The target is Na(+)-translocating NADH-quinone reductase subunit B from Vibrio.

Target sequence: MELQIESLEGGIYLAYSVDGEDRMLLRDRKHDPLKFQSLCQAKEHFKDENYHSACLVHLSAYDEMCGENIAAGIPLKTELQWF

Starting nanobody, numbered sequentially: EVQLVESGGGLVQAGGSLRLFCAASGFTVSDYAMAWLRQAPGKRREWVADILDDGTTGYADSVKDRFTISRDNAKNTVSLQMNSLKPEDTAIYFCARGYIDPRTGTIIHELSAGYWGQGTQVTVSS

Backbone model:
Amino acid sequence: MELQIESLEGGIYLAYSVDGEDRMLLRDRKHDPLKFQSLCQAKEHFKDENYHSACLVHLSAYDEMCGENIAAGIPLKTELQWF
Amino acid sequence: EVQLVESGGGLVQAGGSLRLFCAASGFTVSDYAMAWLRQAPGKRREWVADILDDGTTGYADSVKDRFTISRDNAKNTVSLQMNSLKPEDTAIYFCARGYIDPRTGTIIHELSAGYWGQGTQVTVSS
Repeated sequence: MELQIESLEGGIYLAYSVDGEDRMLLRDRKHDPLKFQSLCQAKEHFKDENYHSACLVHLSAYDEMCGENIAAGIPLKTELQWF
Repeated sequence: EVQLVESGGGLVQAGGSLRLFCAASGFTVSDYAMAWLRQAPGKRREWVADILDDGTTGYADSVKDRFTISRDNAKNTVSLQMNSLKPEDTAIYFCARGYIDPRTGTIIHELSAGYWGQGTQVTVSS
């Protein structure tokens, strides 16, 4: 199972668990999305979890502006050395 | 053996209602977080609703105020009442087992362990 940290505008990070075709937004007991203000905060939250790997994911708006890439929605994915 | 069997799906016109059922065996539903997920054609499976071990419920924004999750501990079942159905609700609906991580309070769906059913098809015609 992979952990994906998605970077949003405003310095907000969301977390997803990914297992094959399933990508599930992680939520707390109140069903609010887990929100982090930094990668360090997210790392501390997940440090003892049973994930195999972690990555940072966000869409590249620059590739859309340049027009050289086929799909503007291709996410940038960076491996995180958390596990 | 843990088993989850969904039922109650079918074809309904927009604005109609359906009630889905999930029969669980091999565990007690009140000891776990139980969820409904759905998968529309060509899309990833998405979360619809949860009922936690303490009875707390939560809903995706797209179904809030139209769907109600409930649990019958005596029958060991979970149900989803779906009202005011829209064509966008067309999907295969799955019942899934999960839990609350006691260290972090995070809701975990046990999908990789295979603790989800075969699904029941809901089709909403316009």

The structures here are computed rather than measured, so every effect on binding is a prediction.

## Candidate 1

Problem: In the binder's CDR3, I107 hydrogen-bonds backbone to backbone with target R27 and rests against D28 and H31, while S112 hydrogen-bonds to target D19. What follows from I to N at position 107 and S to I at position 112?

Solution: The candidate comes out behind the start in the prediction. It has no reliable placement on the target, so contacts cannot explain why.

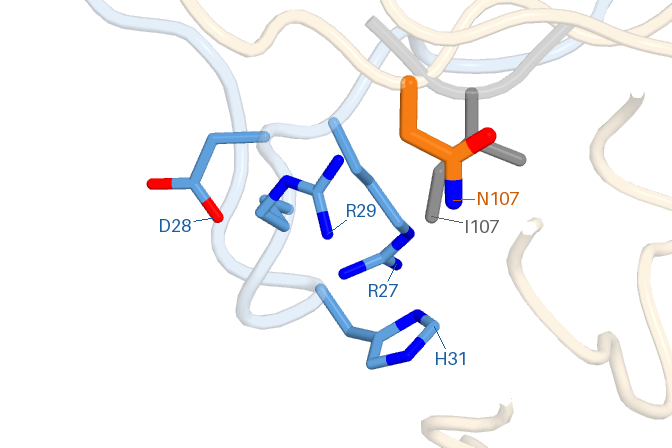
I to N at position 107 beside target R27, D28, R29 and H31, with the old side chain gray, the new orange and target residues blue. The close-ups each come from a single predicted structure, whose polar contacts are dashed; some don't hold up in repeat predictions, and the text doesn't count them.

## Candidate 2

Problem: Binder L52 and I100 lie against target R29, and L52 and I107 against target H31. What about L to F at position 52, I to D at position 100 and I to V at position 107?

Solution: This too falls behind, leaving the start as the working design. Its modelled position is uncertain, and no single edit can be blamed.

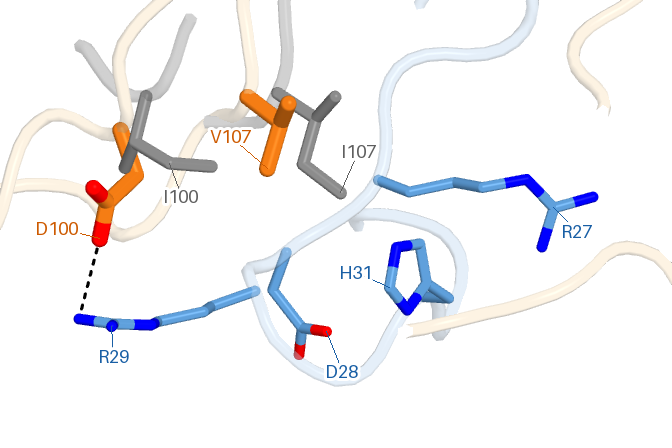
I to V at position 107 and I to D at position 100, near target R29 and H31.

## Candidate 3

Problem: Binder D101 sits near the like-charged target E49. Binder R103 forms a salt bridge with E49 and bonds to target H45's backbone. How do D to S at position 101 and R to N at position 103 fare?

Solution: They come out ahead and enter the working design. Binder S101 and T104 now hydrogen-bond to E49, and N103 to target D48's backbone. Relief of charge repulsion may outweigh the lost bridge, though neither edit is tested alone.

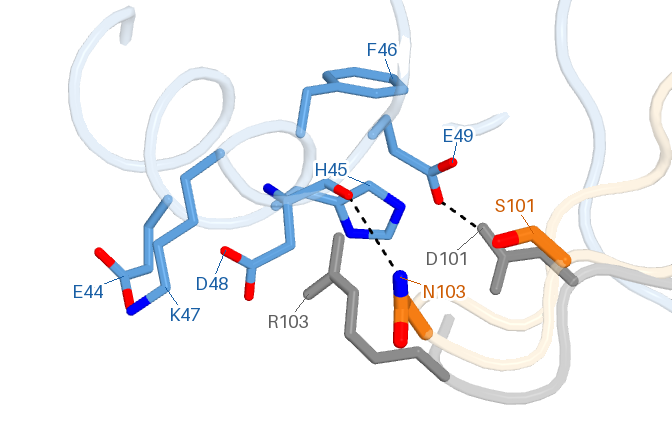
R to N at position 103 and D to S at position 101, near target H45, D48 and E49.

## Candidate 4

Problem: Binder D50 touches target H31, and S112 bonds to target D19. What happens with D to L at position 50 and S to R at position 112?

Solution: The prediction puts the pair behind. L50 still meets H31, but R112 only grazes D19, suggesting that opposite charge does not replace serine's hydrogen bonds.

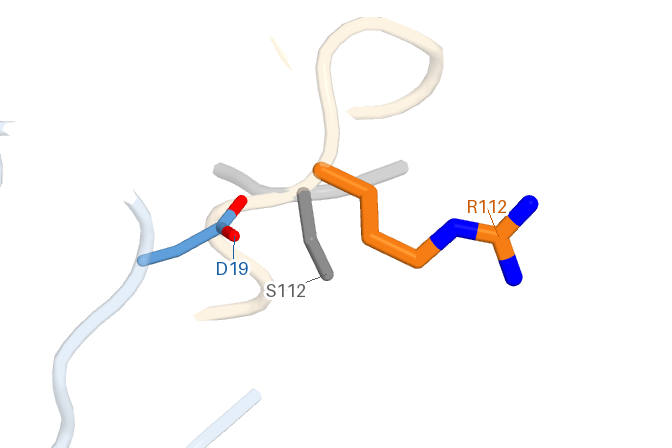
S to R at position 112, beside target D19.

## Candidate 5

Problem: Binder N103 bonds to target D48's backbone. What does N to S at position 103 do?

Solution: It comes out about level, so N103 stays. Serine bonds to target E49 instead, apparently an even trade.

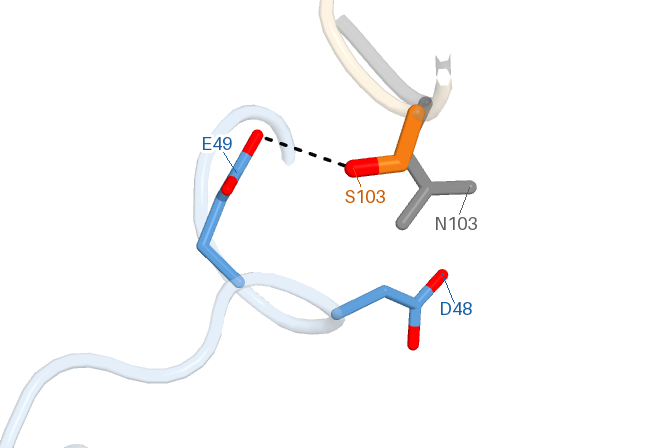
N to S at position 103, beside target D48 and E49.

## Candidate 6

Problem: Binder G58 skims target H31, S101 bonds to target E49, and G105 brushes target R27 through R29. What about G to E at position 58, S to R at position 101 and G to E at position 105?

Solution: The candidate lands far behind. With no trustworthy model of the complex, the cause remains open.

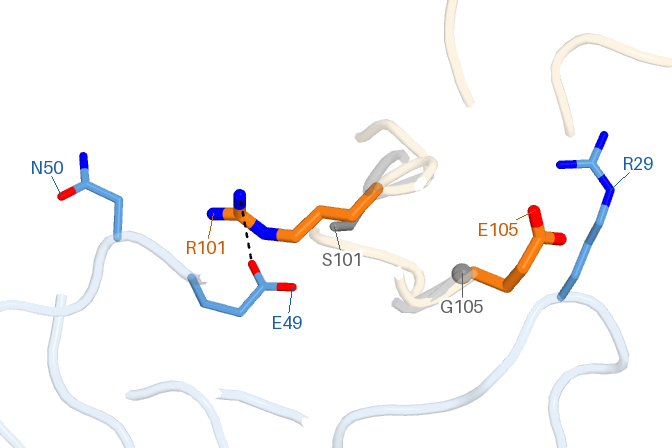
G to E at position 105 and S to R at position 101, near target R29 and E49.

## Candidate 7

Problem: In CDR2, D50 leans on target H31, which T57 scarcely reaches. Where do D to H at position 50 and T to Y at position 57 leave the binder?

Solution: They leave it behind the working design. Binder H50 and G58 gain hydrogen bonds to H31, but I107 loses contact with it, and T104 stops packing against target E49. Those losses may outweigh the gains.

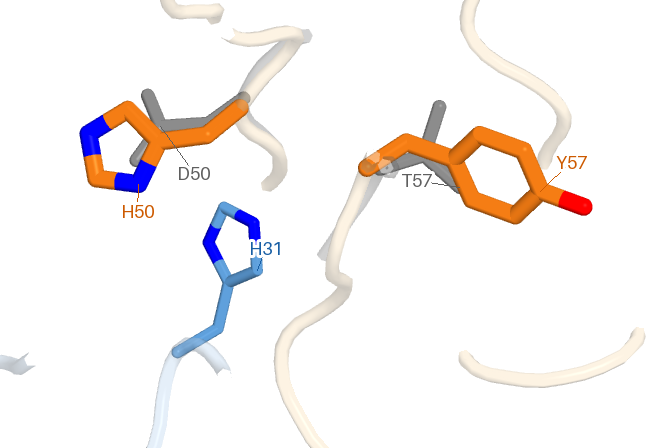
D to H at position 50 and T to Y at position 57, beside target H31.

## Candidate 8

Problem: Binder I100 rests on target R29. Does I to V at position 100 matter?

Solution: Valine comes out ahead in the prediction and is kept. It touches R29 too, so the contacts offer no explanation. Perhaps the shorter side chain fits more easily.

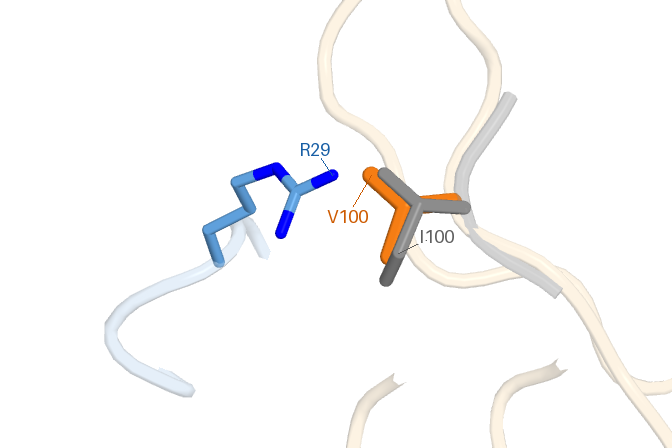
I to V at position 100, beside target R29.

## Candidate 9

Problem: Binder D53 forms a salt bridge with target R29, and S112's backbone bonds to target D19. What comes of D to T at position 53 and S to T at position 112?

Solution: The pair comes out behind. T112 bonds to D19, but binder positions 53 and 54 both lose their bridges to R29, the likely cost.

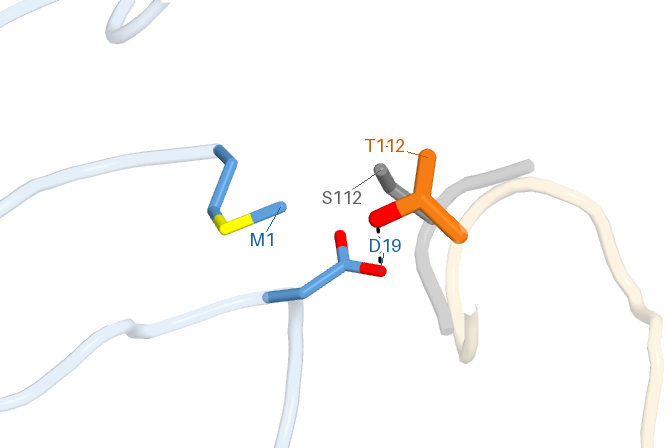
S to T at position 112, near target M1 and D19.

## Candidate 10

Problem: Binder G58 makes only glancing contact with target H31. What does G to S at position 58 bring?

Solution: This edit alone puts the candidate far behind. Serine settles against H31, while binder L37 and L111 lose target M24. A side chain here may shift how the whole binder sits.

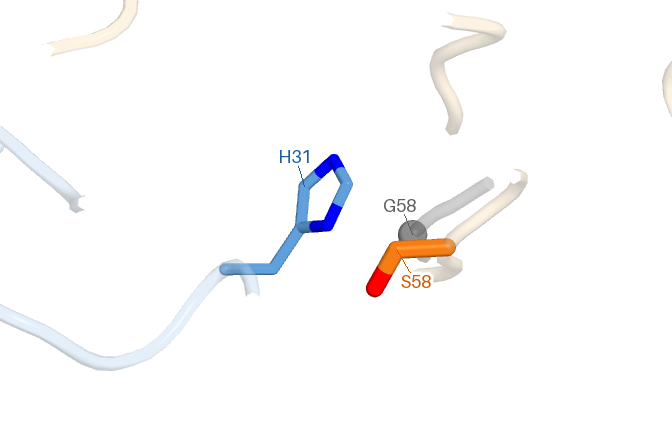
G to S at position 58, beside target H31.

## Candidate 11

Problem: Binder G58 borders target H31, and L111 covers target D22 and M24. How about G to D at position 58 with L to Y at position 111?

Solution: Again the prediction is far behind. D58 meets H31 and Y111 adds target D19, but framework R45 and W47 lose packing against target D22 and R27, respectively. Losing the glycine may contribute.

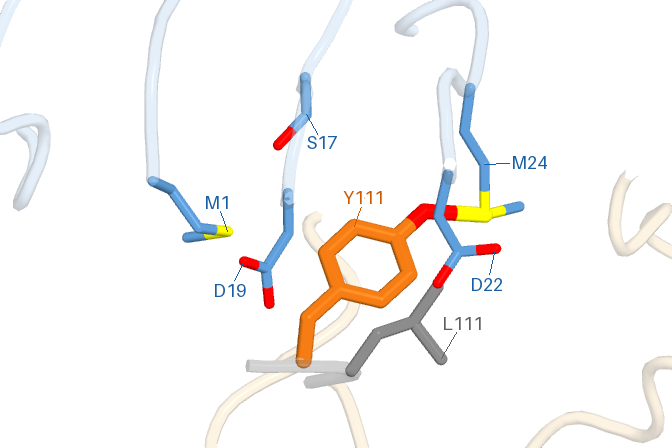
L to Y at position 111, near target D19, D22 and M24.

## Candidate 12

Problem: Binder G105 shares a backbone hydrogen bond with target R29, H109 grazes target M24, and G114 has no lasting contact. What follows from G to D at position 105, H to L at position 109 and G to A at position 114?

Solution: The trio comes out ahead and is carried forward. D105 keeps the backbone bond and adds a salt bridge to R29, L109 skims target M1, and A114 remains unengaged. Binder I107 and I108 gain contact with target R29 and E49, respectively. The new charge pair plausibly helps, but its share is not isolated.

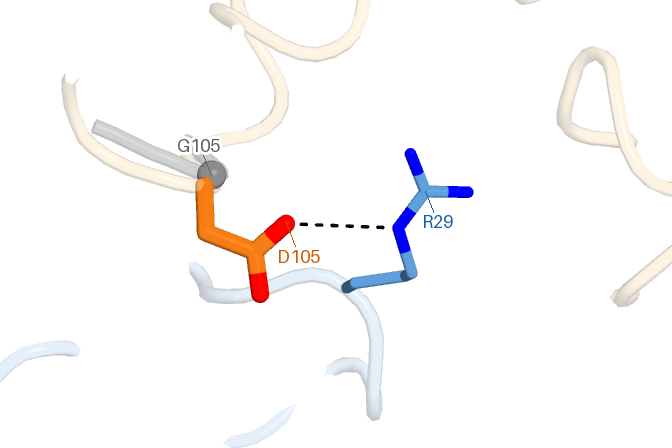
G to D at position 105, beside target R29.

## Candidate 13

Problem: Binder I108 lies against target E49, and L109 brushes target M1. What about I to H at position 108 and L to I at position 109?

Solution: They fall behind. H108 switches to target Y51, forming a hydrogen bond, while I109 still hardly reaches M1. The original packing may be worth more than that bond.

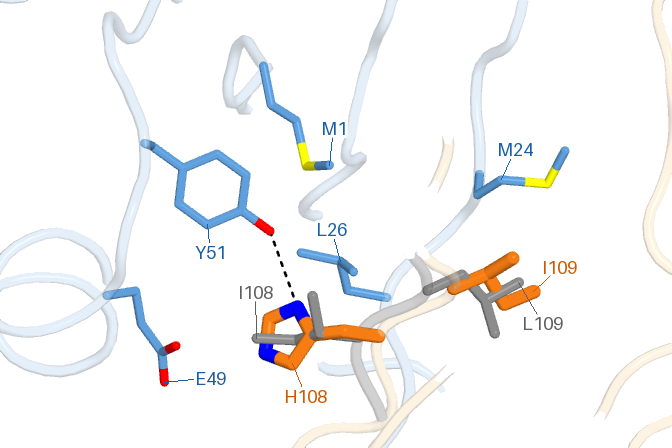
I to H at position 108 and L to I at position 109, near target M1, E49 and Y51.

## Candidate 14

Problem: Binder L111 nestles among target M1, S17, D19 and M24. Binder T57 grazes target H31, and A113 has no steady partner. How do T to I at position 57, L to F at position 111 and A to Y at position 113 fare?

Solution: Together they come out far behind. F111 loses M1 and S17, binder I108 loses target E49, and the other edits add no contacts. Aromatic bulk may displace CDR3.

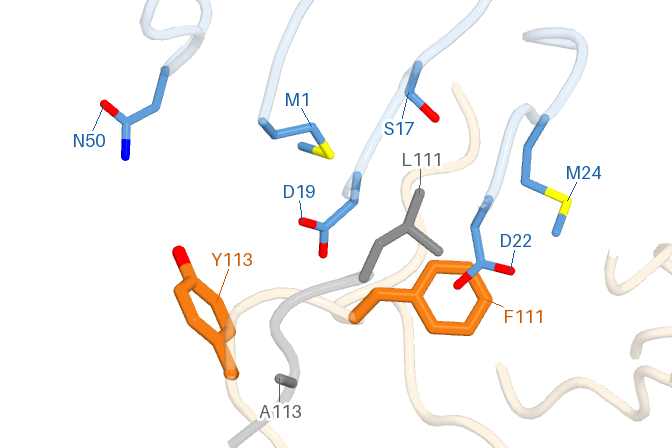
L to F at position 111 and A to Y at position 113, near target M1, S17, D19 and M24.

## Candidate 15

Problem: With binder I108 resting on target E49, what does I to T at position 108 do?

Solution: Threonine ends up behind. It touches target M1 instead, and binder L111 loses target M1 and S17. Isoleucine's larger, nonpolar side chain probably helps seat the loop.

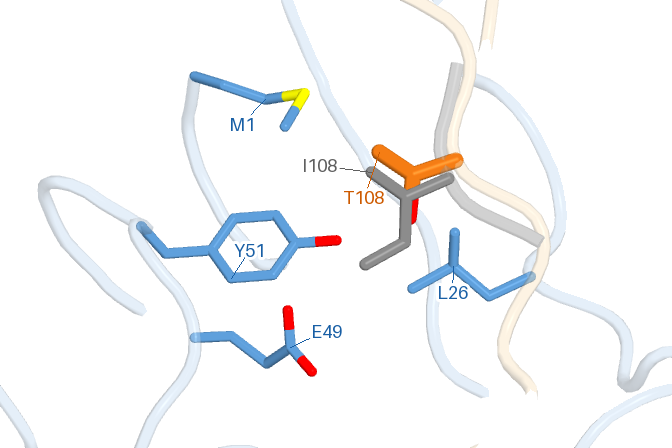
I to T at position 108, near target M1 and E49.

## Candidate 16

Problem: Binder L111 touches the target's acidic D19 as well as M1, S17 and M24. What happens with L to R at position 111?

Solution: The prediction places arginine far behind. It gains a salt bridge to D19 but gives up S17 and M24, and binder I108 loses target E49. Nonpolar fit seems to matter more here than charge pairing.

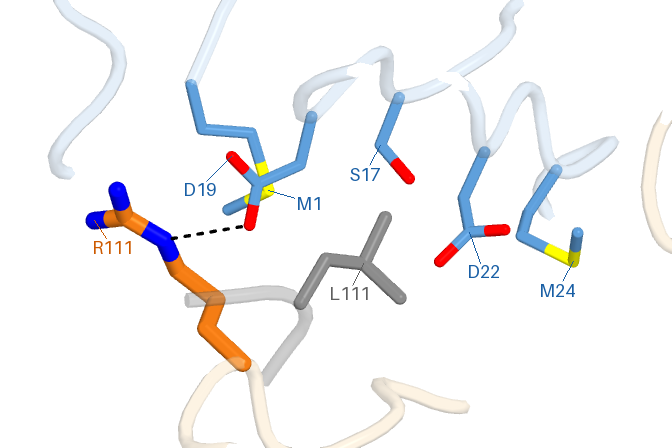
L to R at position 111, near target S17, D19 and M24.

## Candidate 17

Problem: Binder V100 meets target R29, I108 meets target E49, and L111 covers the patch around target M24. What about V to L at position 100, I to V at position 108 and L to S at position 111?

Solution: This set comes out behind. L100 retains R29, though binder D53 loses its bridge there. V108 and S111 largely let go of the target, probably because they are too short.

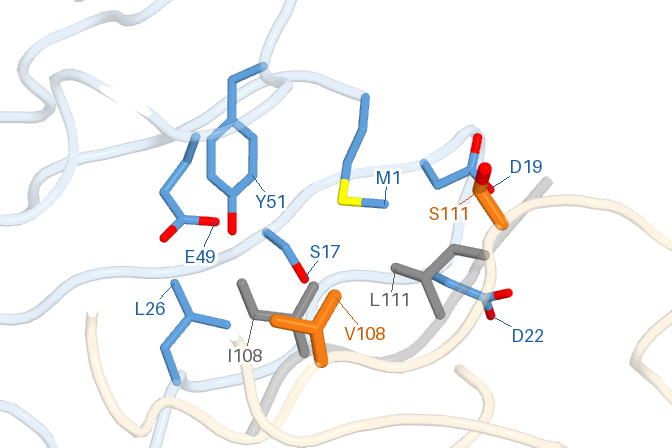
L to S at position 111 and I to V at position 108, near target M1, D19 and E49.

## Candidate 18

Problem: Binder D50 bonds to target H31, which G58 skims, and binder T104 touches target H45 and bonds to E49. What results from D to S at position 50, G to T at position 58 and T to F at position 104?

Solution: The candidate falls behind the working design. T58 meets H31, S50 loses it, and F104 keeps only H45. Lost hydrogen bonds and the replaced glycine could each contribute.

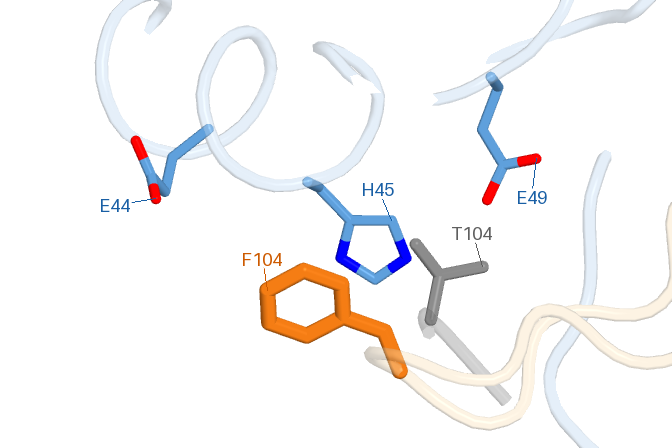
T to F at position 104, near target H45 and E49.

## The final design

Candidate 12 is the best overall, far ahead of the start in the prediction, with a moderately confident interface. It carries V100, S101, N103, D105, L109 and A114.

Final sequence: EVQLVESGGGLVQAGGSLRLFCAASGFTVSDYAMAWLRQAPGKRREWVADILDDGTTGYADSVKDRFTISRDNAKNTVSLQMNSLKPEDTAIYFCARGYVSPNTDTIILELSAAYWGQGTQVTVSS

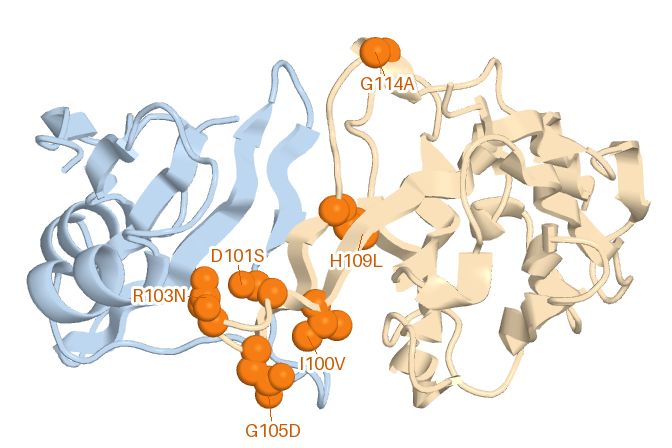
The final complex, with the target pale blue, the binder pale orange and side chains that differ from the start as orange spheres.

## What this target wants

The predictions favor surrounding target R29 with acidic binder side chains at 53, 54 and 105 and nonpolar ones at 52, 100 and 107, with valine preferred at 100. Backbone bonds from binder 105 and 107 hold the same target loop. Binder D50 bonds to target H31, T106 to target H45, and R45 pairs with target D22.

Near target E49, they favor small, neutral polar residues at binder 101, 103 and 104, and isoleucine at 108. The patch around target M1 and M24 suits leucine at binder 111.

The clearest things to avoid are a side chain at 58 and arginine at 111. Combined edits also caution against aromatics or serine at 111. Here a new hydrogen bond or salt bridge often fails to improve predicted binding when existing packing is lost.